The target is the bacterial DNA-binding protein HU 1.

Target sequence: MNRSELIAALAERAEVTRKDADAVLAAFAETVGDIVAKGDEKVTIPGFLTFERTHRAARTARNPQTGQPIEIPAGFSVKVSAGTKLKEAAKGK

Starting minibinder sequence: SNYHYSGEEKADAFVDILNTATAIFFAVANGASQEVIDRLERRFKRAFLRLLGREVDVEIDTKALQ

Co-folded model of the target and the binder:
Amino acid sequence: MNRSELIAALAERAEVTRKDADAVLAAFAETVGDIVAKGDEKVTIPGFLTFERTHRAARTARNPQTGQPIEIPAGFSVKVSAGTKLKEAAKGK
Amino acid sequence: SNYHYSGEEKADAFVDILNTATAIFFAVANGASQEVIDRLERRFKRAFLRLLGREVDVEIDTKALQ
Repeated sequence: MNRSELIAALAERAEVTRKDADAVLAAFAETVGDIVAKGDEKVTIPGFLTFERTHRAARTARNPQTGQPIEIPAGFSVKVSAGTKLKEAAKGK
Repeated sequence: SNYHYSGEEKADAFVDILNTATAIFFAVANGASQEVIDRLERRFKRAFLRLLGREVDVEIDTKALQ
């Protein structure tokens, strides 16, 4: 299903205009993005997708020649994984 | 597209994320070539950039499907 088809289906099911369905999708997307960027939680759409942040913790290492600490800053990745129903569909089961 | 973020622009980016993530999961589960998967991952990452408005390191977890 492409974007236009999804918007049309949402608008029909929710009995709203396509413009409103598109705006709700954008608000939904922004909400998921904010939660994932914050990193305190994951967003789970049951049976479909999980959005979560994977952290690389900040750490201090030492320069073996100078003895001075080196700060390696924290980093993160946004990880997307399949929920159970989507996994079953992808595998053909 | 234009620089004013309408609901359509954000929905476009998010739908691209959903479509590309789903396509990657299906491609991996069905043994698609790495070239196909890499192309889809590039689209996936660009869609997240559009959604978040900044560059973010993103990954898709396909190991459970292999």

All structures and binding effects described here were predicted by computation, and none was measured.

## Trial 1: L52->I

Binder L52, in the second helix, rested against target G33. With L52->I, predicted affinity was essentially unchanged. The isoleucine only grazed target G33, V36 and A37, suggesting that the exact shape of this aliphatic side chain mattered little. The starting sequence remained the working design.

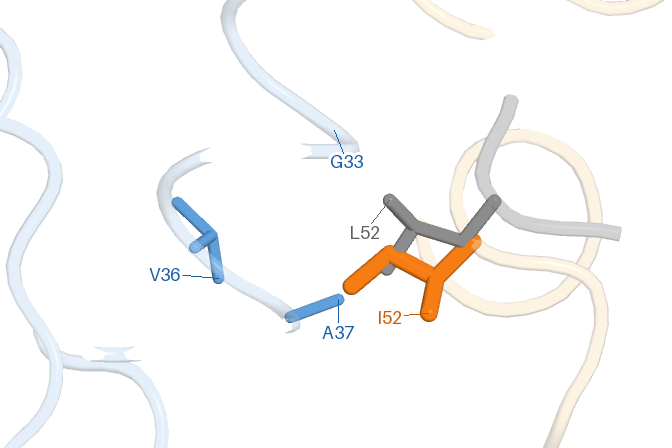
L52->I beside target G33, V36 and A37, with the old side chain in gray, the new one in orange and target residues in blue. Each close-up shows one of several predicted models, with close polar atoms joined by dashes; the text goes by what most predictions agree on, which may be fewer bonds.

## Trial 2: V58->Y

In the binder's strand, V58 lay against target V78. The replacement V58->Y was computed to be strongly unfavorable and was dropped. No reliable binding pose emerged, perhaps because a tyrosine ring was too large for the space beside the paired strands.

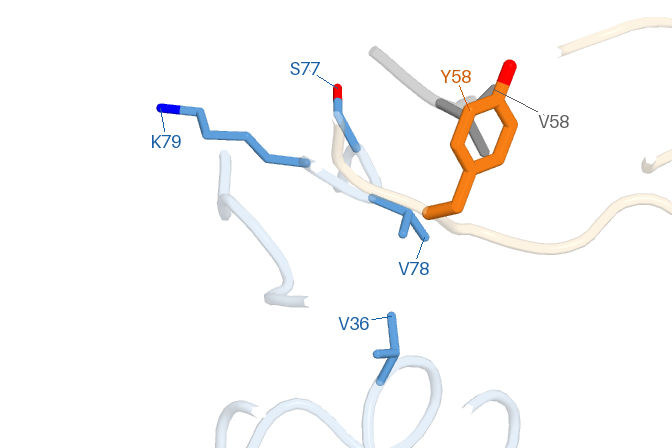
V58->Y laid onto the earlier design's pose, with target V36, S77, V78 and K79.

## Trial 3: F14->Y

F14, in the binder's first helix, sat among target F28, A29, V32 and F51. F14->Y added a hydroxyl to its ring. The variant was predicted to bind far more weakly and could not be placed with confidence. These nonpolar surroundings probably offered the hydroxyl no hydrogen bond to repay the cost of leaving water.

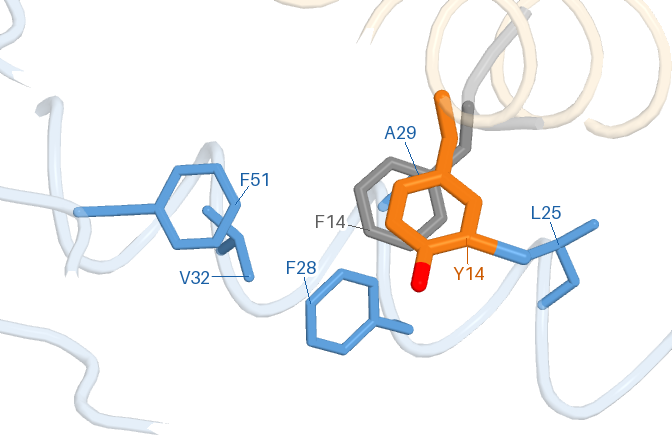
F14->Y among target L25, F28, A29, V32 and F51.

## Trial 4: I17->W

I17->W enlarged a first-helix residue that made only glancing contact with target F51. It underperformed the working design in silico by a wide margin, and the arrangement of the complex became uncertain. Light contact need not mean spare room, and the indole may simply not have fitted.

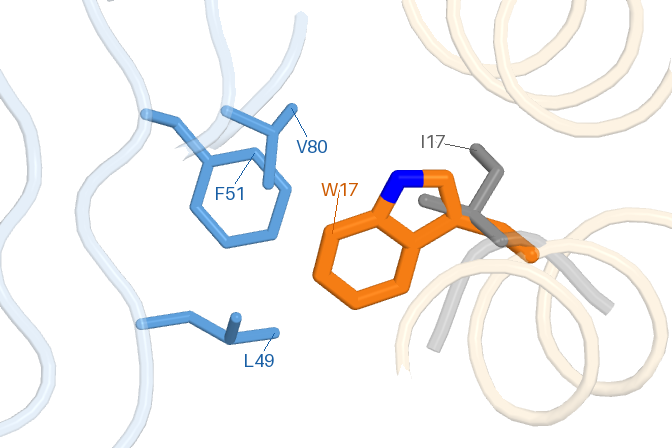
I17->W superimposed on the earlier design's pose, with target L49, F51 and V80.

## Trial 5: E59->D

Binder strand residue E59 formed backbone hydrogen bonds with target V78 and V80 and leaned on target K79. E59->D was computed to be neutral and was not kept. The shorter aspartate lost the K79 contact but retained the hydrogen bonds, so the main chain likely did most of the work here.

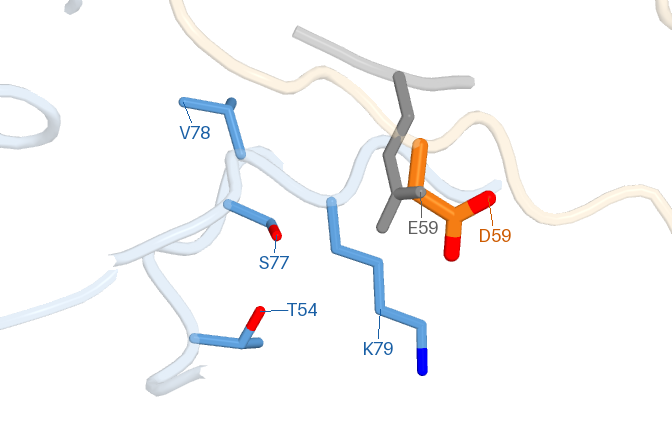
E59->D near target T54, S77, V78 and K79.

## Trial 6: D12->L

D12, in the binder's first helix, made a salt bridge with target R3. D12->L was predicted to diminish binding sharply, and it yielded no dependable pose. Leucine resembles aspartate in shape but is uncharged, which points to the lost pairing with arginine as the cause.

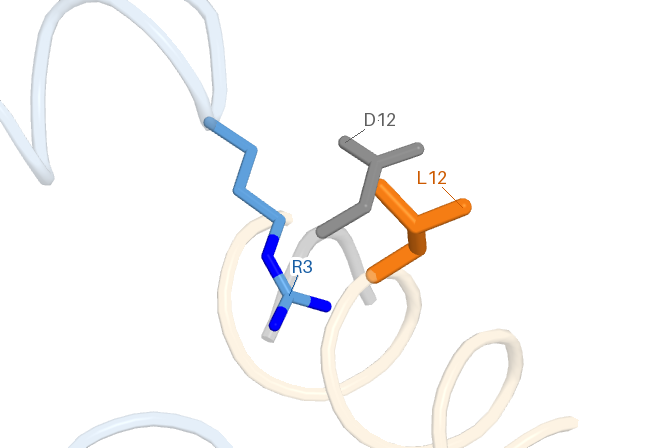
D12->L beside target R3.

## Trial 7: A29->F

Near the end of the binder's first helix, A29 touched target A90. Predicted affinity was much lower with A29->F, and the binder's position was left unresolved. Facing alanines let helices approach closely, and a phenyl ring probably prevented that approach.

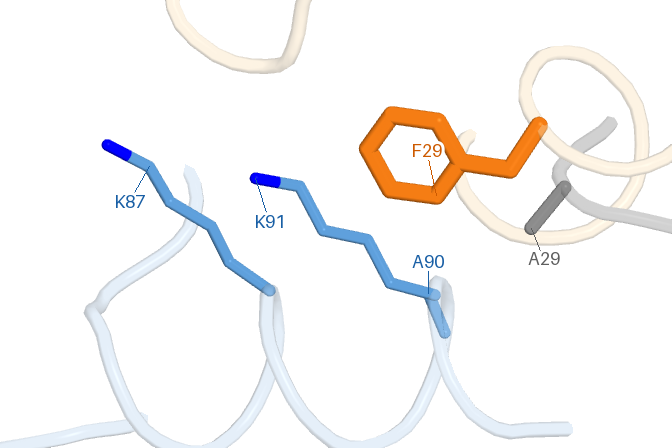
A29->F facing target K87, A90 and K91.

## Trial 8: D57->E

Binder strand residue D57 contacted target S77 and shared a backbone hydrogen bond with target V78. D57->E performed on a par with the working design in silico and was not adopted. Glutamate kept the backbone bond and formed a salt bridge with target R56. Water competes for exposed charges, which may explain why the new pairing brought no clear gain.

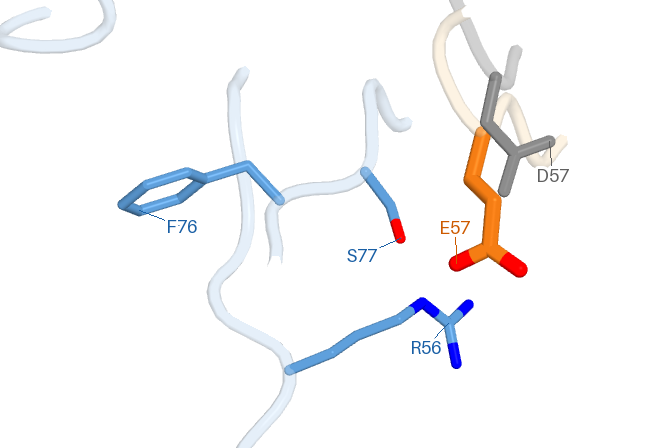
D57->E with target R56, F76 and S77.

## Trial 9: L18->A

L18->A trimmed a first-helix side chain that pressed against the target's F48. The replacement was computed to be highly unfavorable, with no well-defined complex. Alanine likely left a cavity in the hydrophobic middle of the interface.

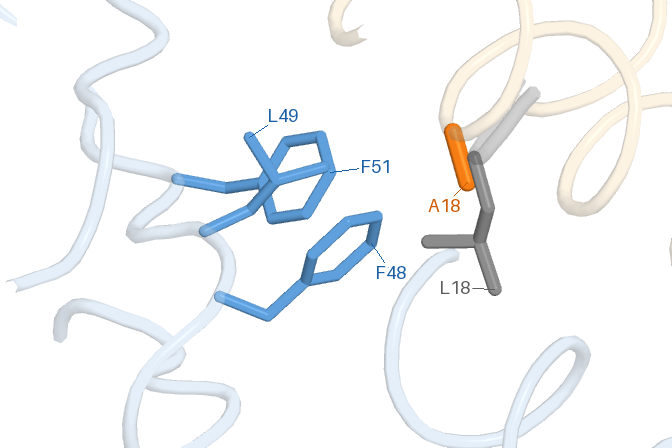
L18->A near target F48, L49 and F51.

## Trial 10: F48->I

The binder's own F48, in the second helix, met target F51, V78 and V80. The F48->I variant was predicted to bind more weakly, and its placement was uncertain. Isoleucine is also hydrophobic, so the site seemed to need the size or flat face of the ring as well.

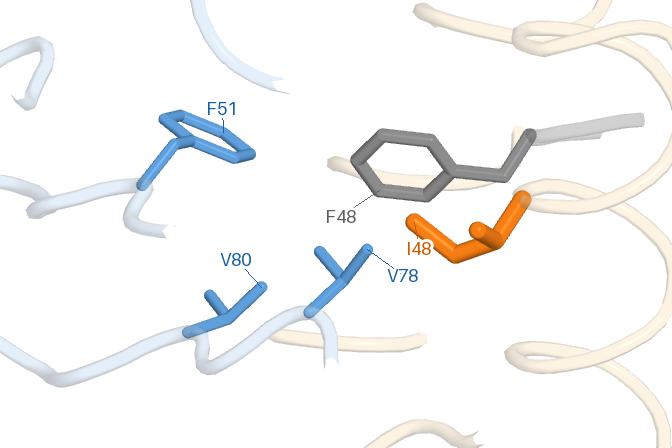
Binder F48->I against target F51, V78 and V80.

## Trial 11: F26->N

F26, in the binder's first helix, covered target A89 and A90. F26->N underperformed in silico and gave no trustworthy pose. A small polar amide was presumably a poor substitute for a ring lying over alanine methyl groups. The working design was still the starting sequence.

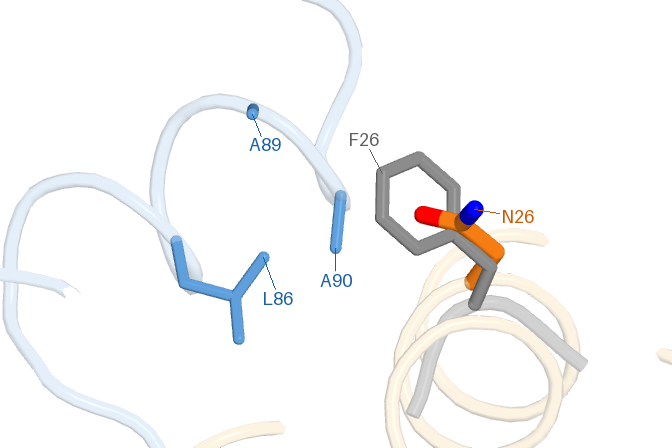
F26->N beside target L86, A89 and A90.

## Trial 12: A64->G

In the binder's C-terminal loop, A64 brushed target K87 and K91. A64->G was predicted to boost binding and entered the working design. The backbone of G64 hydrogen-bonded to target K91, and that of binder K63 gained a bond to target K87. Glycine allows backbone angles that alanine disfavors, which may have let the loop turn toward these lysines.

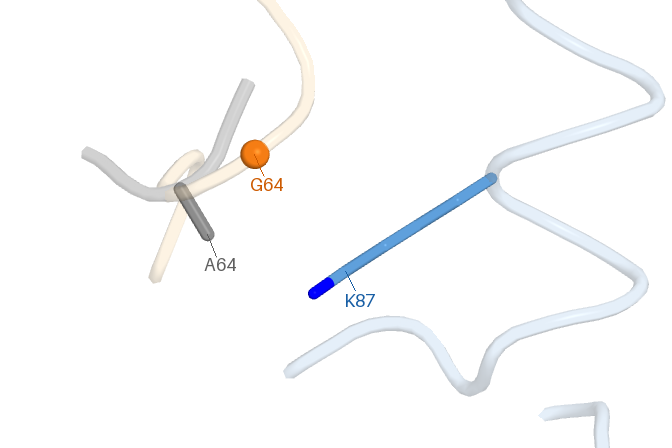
A64->G near target K87.

## Trial 13: F25->W

F25, in the binder's first helix, nestled among target L49, S81, A82 and L86. F25->W left predicted affinity about where it was, and phenylalanine was retained. Tryptophan kept those neighbors and also reached target V80. The site apparently had room for a larger aromatic group without rewarding it.

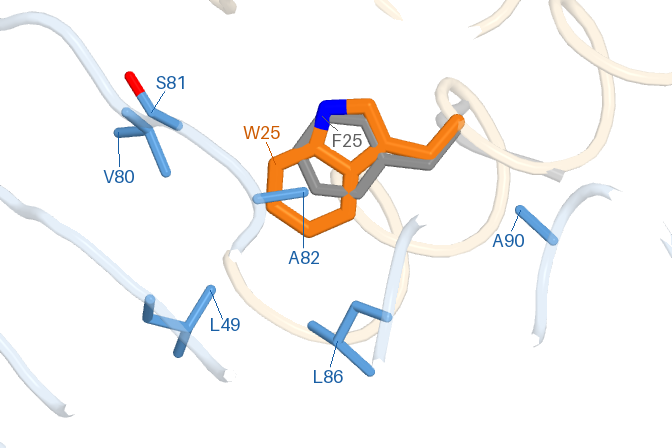
F25->W among target L49, V80, S81, A82, L86 and A90.

## Trial 14: K63->Q

K63->Q removed the charge from a binder loop residue whose backbone bonded to target K87. It was computed to make little difference and was not carried forward. The bond persisted, as expected of a main-chain interaction. Elsewhere, binder V15 met target N2 and binder D57 met target R56, without evident benefit.

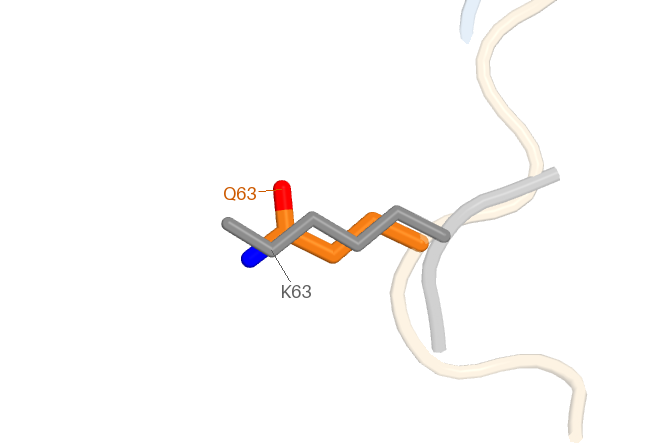
K63->Q, with no target residue near enough to be drawn.

## Trial 15: G7->K

G7, early in the binder's first helix, had no consistent contact with the target. The G7->K variant outperformed the working design in silico and took its place. The lysine lay against target E30, while binder V56 and V58 lost contact with target F76 and V78, respectively. A positive charge near glutamate may have helped, although no salt bridge was modelled. Lysine also favors a helix more than glycine does.

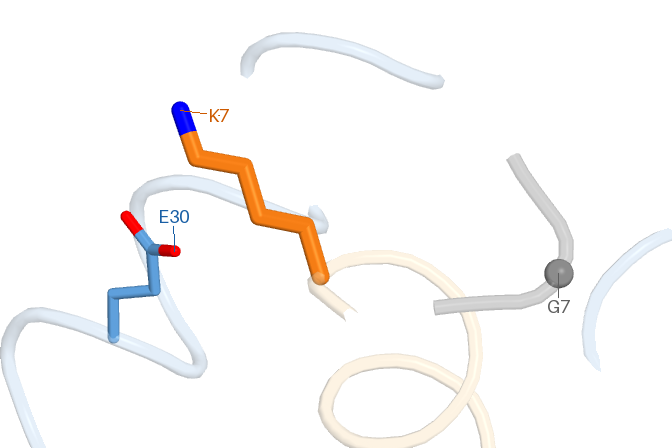
G7->K beside target E30, with the old binder laid onto the new pose.

## Trial 16: A29->K

Binder A29 now touched both A90 and K91 of the target. A29->K was predicted to diminish binding greatly and was discarded. The lysine kept both contacts, but binder N30 lost its hydrogen bond to the backbone of target A90. Since phenylalanine had also fared badly here, bulk was the likeliest shared cause, possibly compounded by repulsion from target K91.

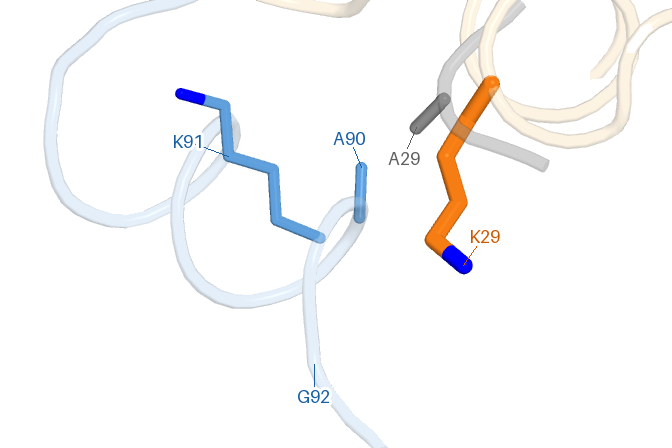
A29->K facing target A90, K91 and G92.

## Trial 17: F44->L

F44, in the binder's second helix, rested on target V80. Predicted affinity was higher with F44->L, which joined the working design. Leucine only skimmed V80, but the first helix changed its contacts. Binder I17 and L18 engaged target F51 and binder A21 engaged target L49, while binder F14 and F25 parted from target F51 and L86, respectively. The smaller side chain may therefore have acted indirectly, letting that helix settle against the target's sheet.

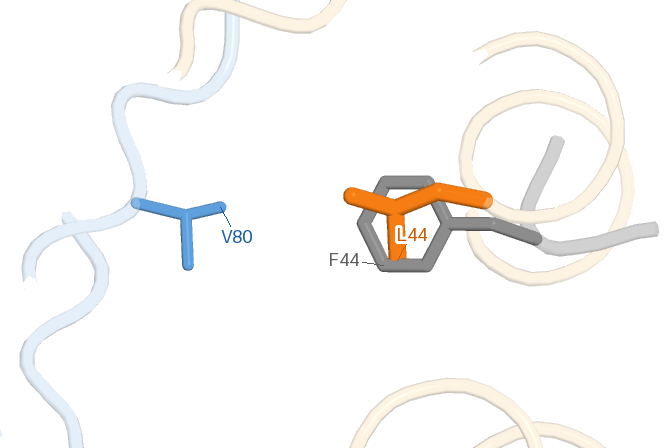
F44->L beside target V80.

## Trial 18: F48->S

F48->S removed the binder ring that still contacted target F51, V78 and V80. This variant was predicted to bind much more weakly and was set aside. Serine made no lasting target contact, and binder I17, A21 and L52 lost their hold on target F51, L49 and V36, respectively, although binder F14 and F25 regained target F51 and L86. Like isoleucine, serine probably could not fill the ring's space, and it is polar besides.

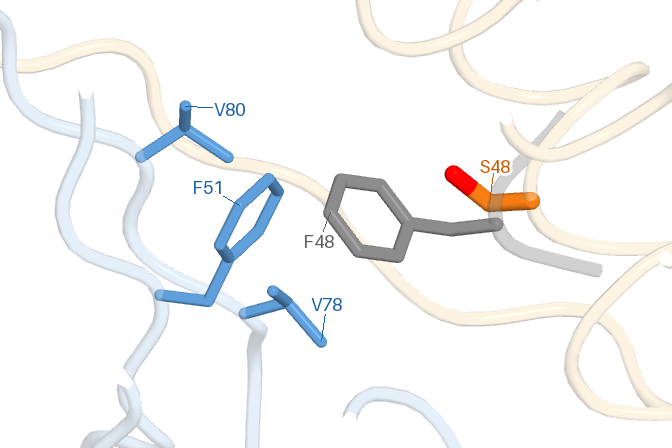
Binder F48->S with target F51, V78 and V80.

## Trial 19: D61->L

D61, just past the binder's strand, touched target K79 and S81 and made a backbone hydrogen bond with target V80. D61->L was predicted to bind about as tightly as the working design and was not kept. Leucine preserved all these interactions, suggesting that they did not depend on charge.

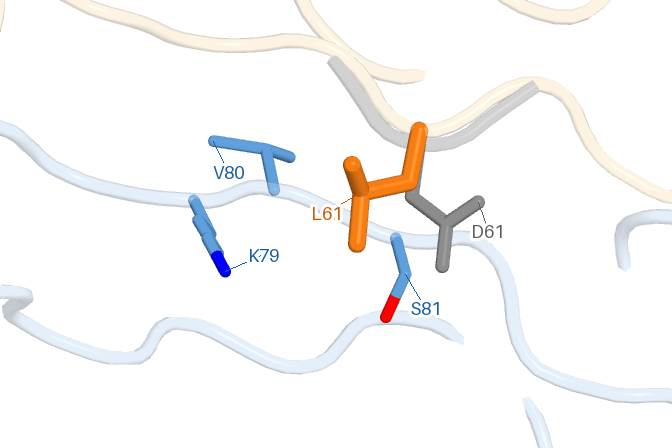
D61->L alongside target K79, V80 and S81.

## The final design and the target's preferences

The best design of the series carried G7->K + F44->L + A64->G. It was predicted to bind far more tightly than the starting sequence, and its interface was modelled with confidence.

Final sequence: SNYHYSKEEKADAFVDILNTATAIFFAVANGASQEVIDRLERRLKRAFLRLLGREVDVEIDTKGLQ

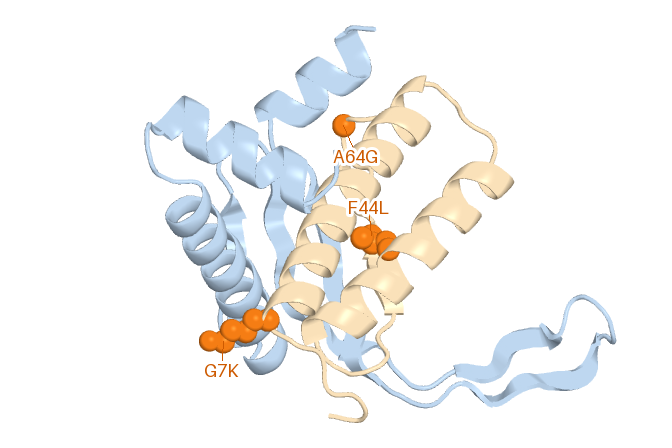
The whole final complex, with the target in pale blue, the binder in pale orange and the side chains that differ from the start as orange spheres.

The predictions favor a binder that covers this target's hydrophobic surface with closely fitting nonpolar side chains. Binder F14, L18, F26 and F48 appear to carry that interface, with phenylalanine or tryptophan at position 25. Fit seems to count for more than size, since leucine was preferred to phenylalanine at binder position 44 and alanine to larger residues at 29.

Around this core, the predictions favor aspartate at binder position 12 beside target R3, lysine at 7 beside target E30, and glycine at 64 in the loop facing target K87 and K91. Binder positions 57, 59, 61 and 63 hydrogen-bond through their backbones, and each tolerated the replacement tried. The changes to avoid in the binder are added bulk at 17, 29 or 58, a ring hydroxyl at 14, smaller side chains at 18, 26 or 48, and loss of the negative charge at 12.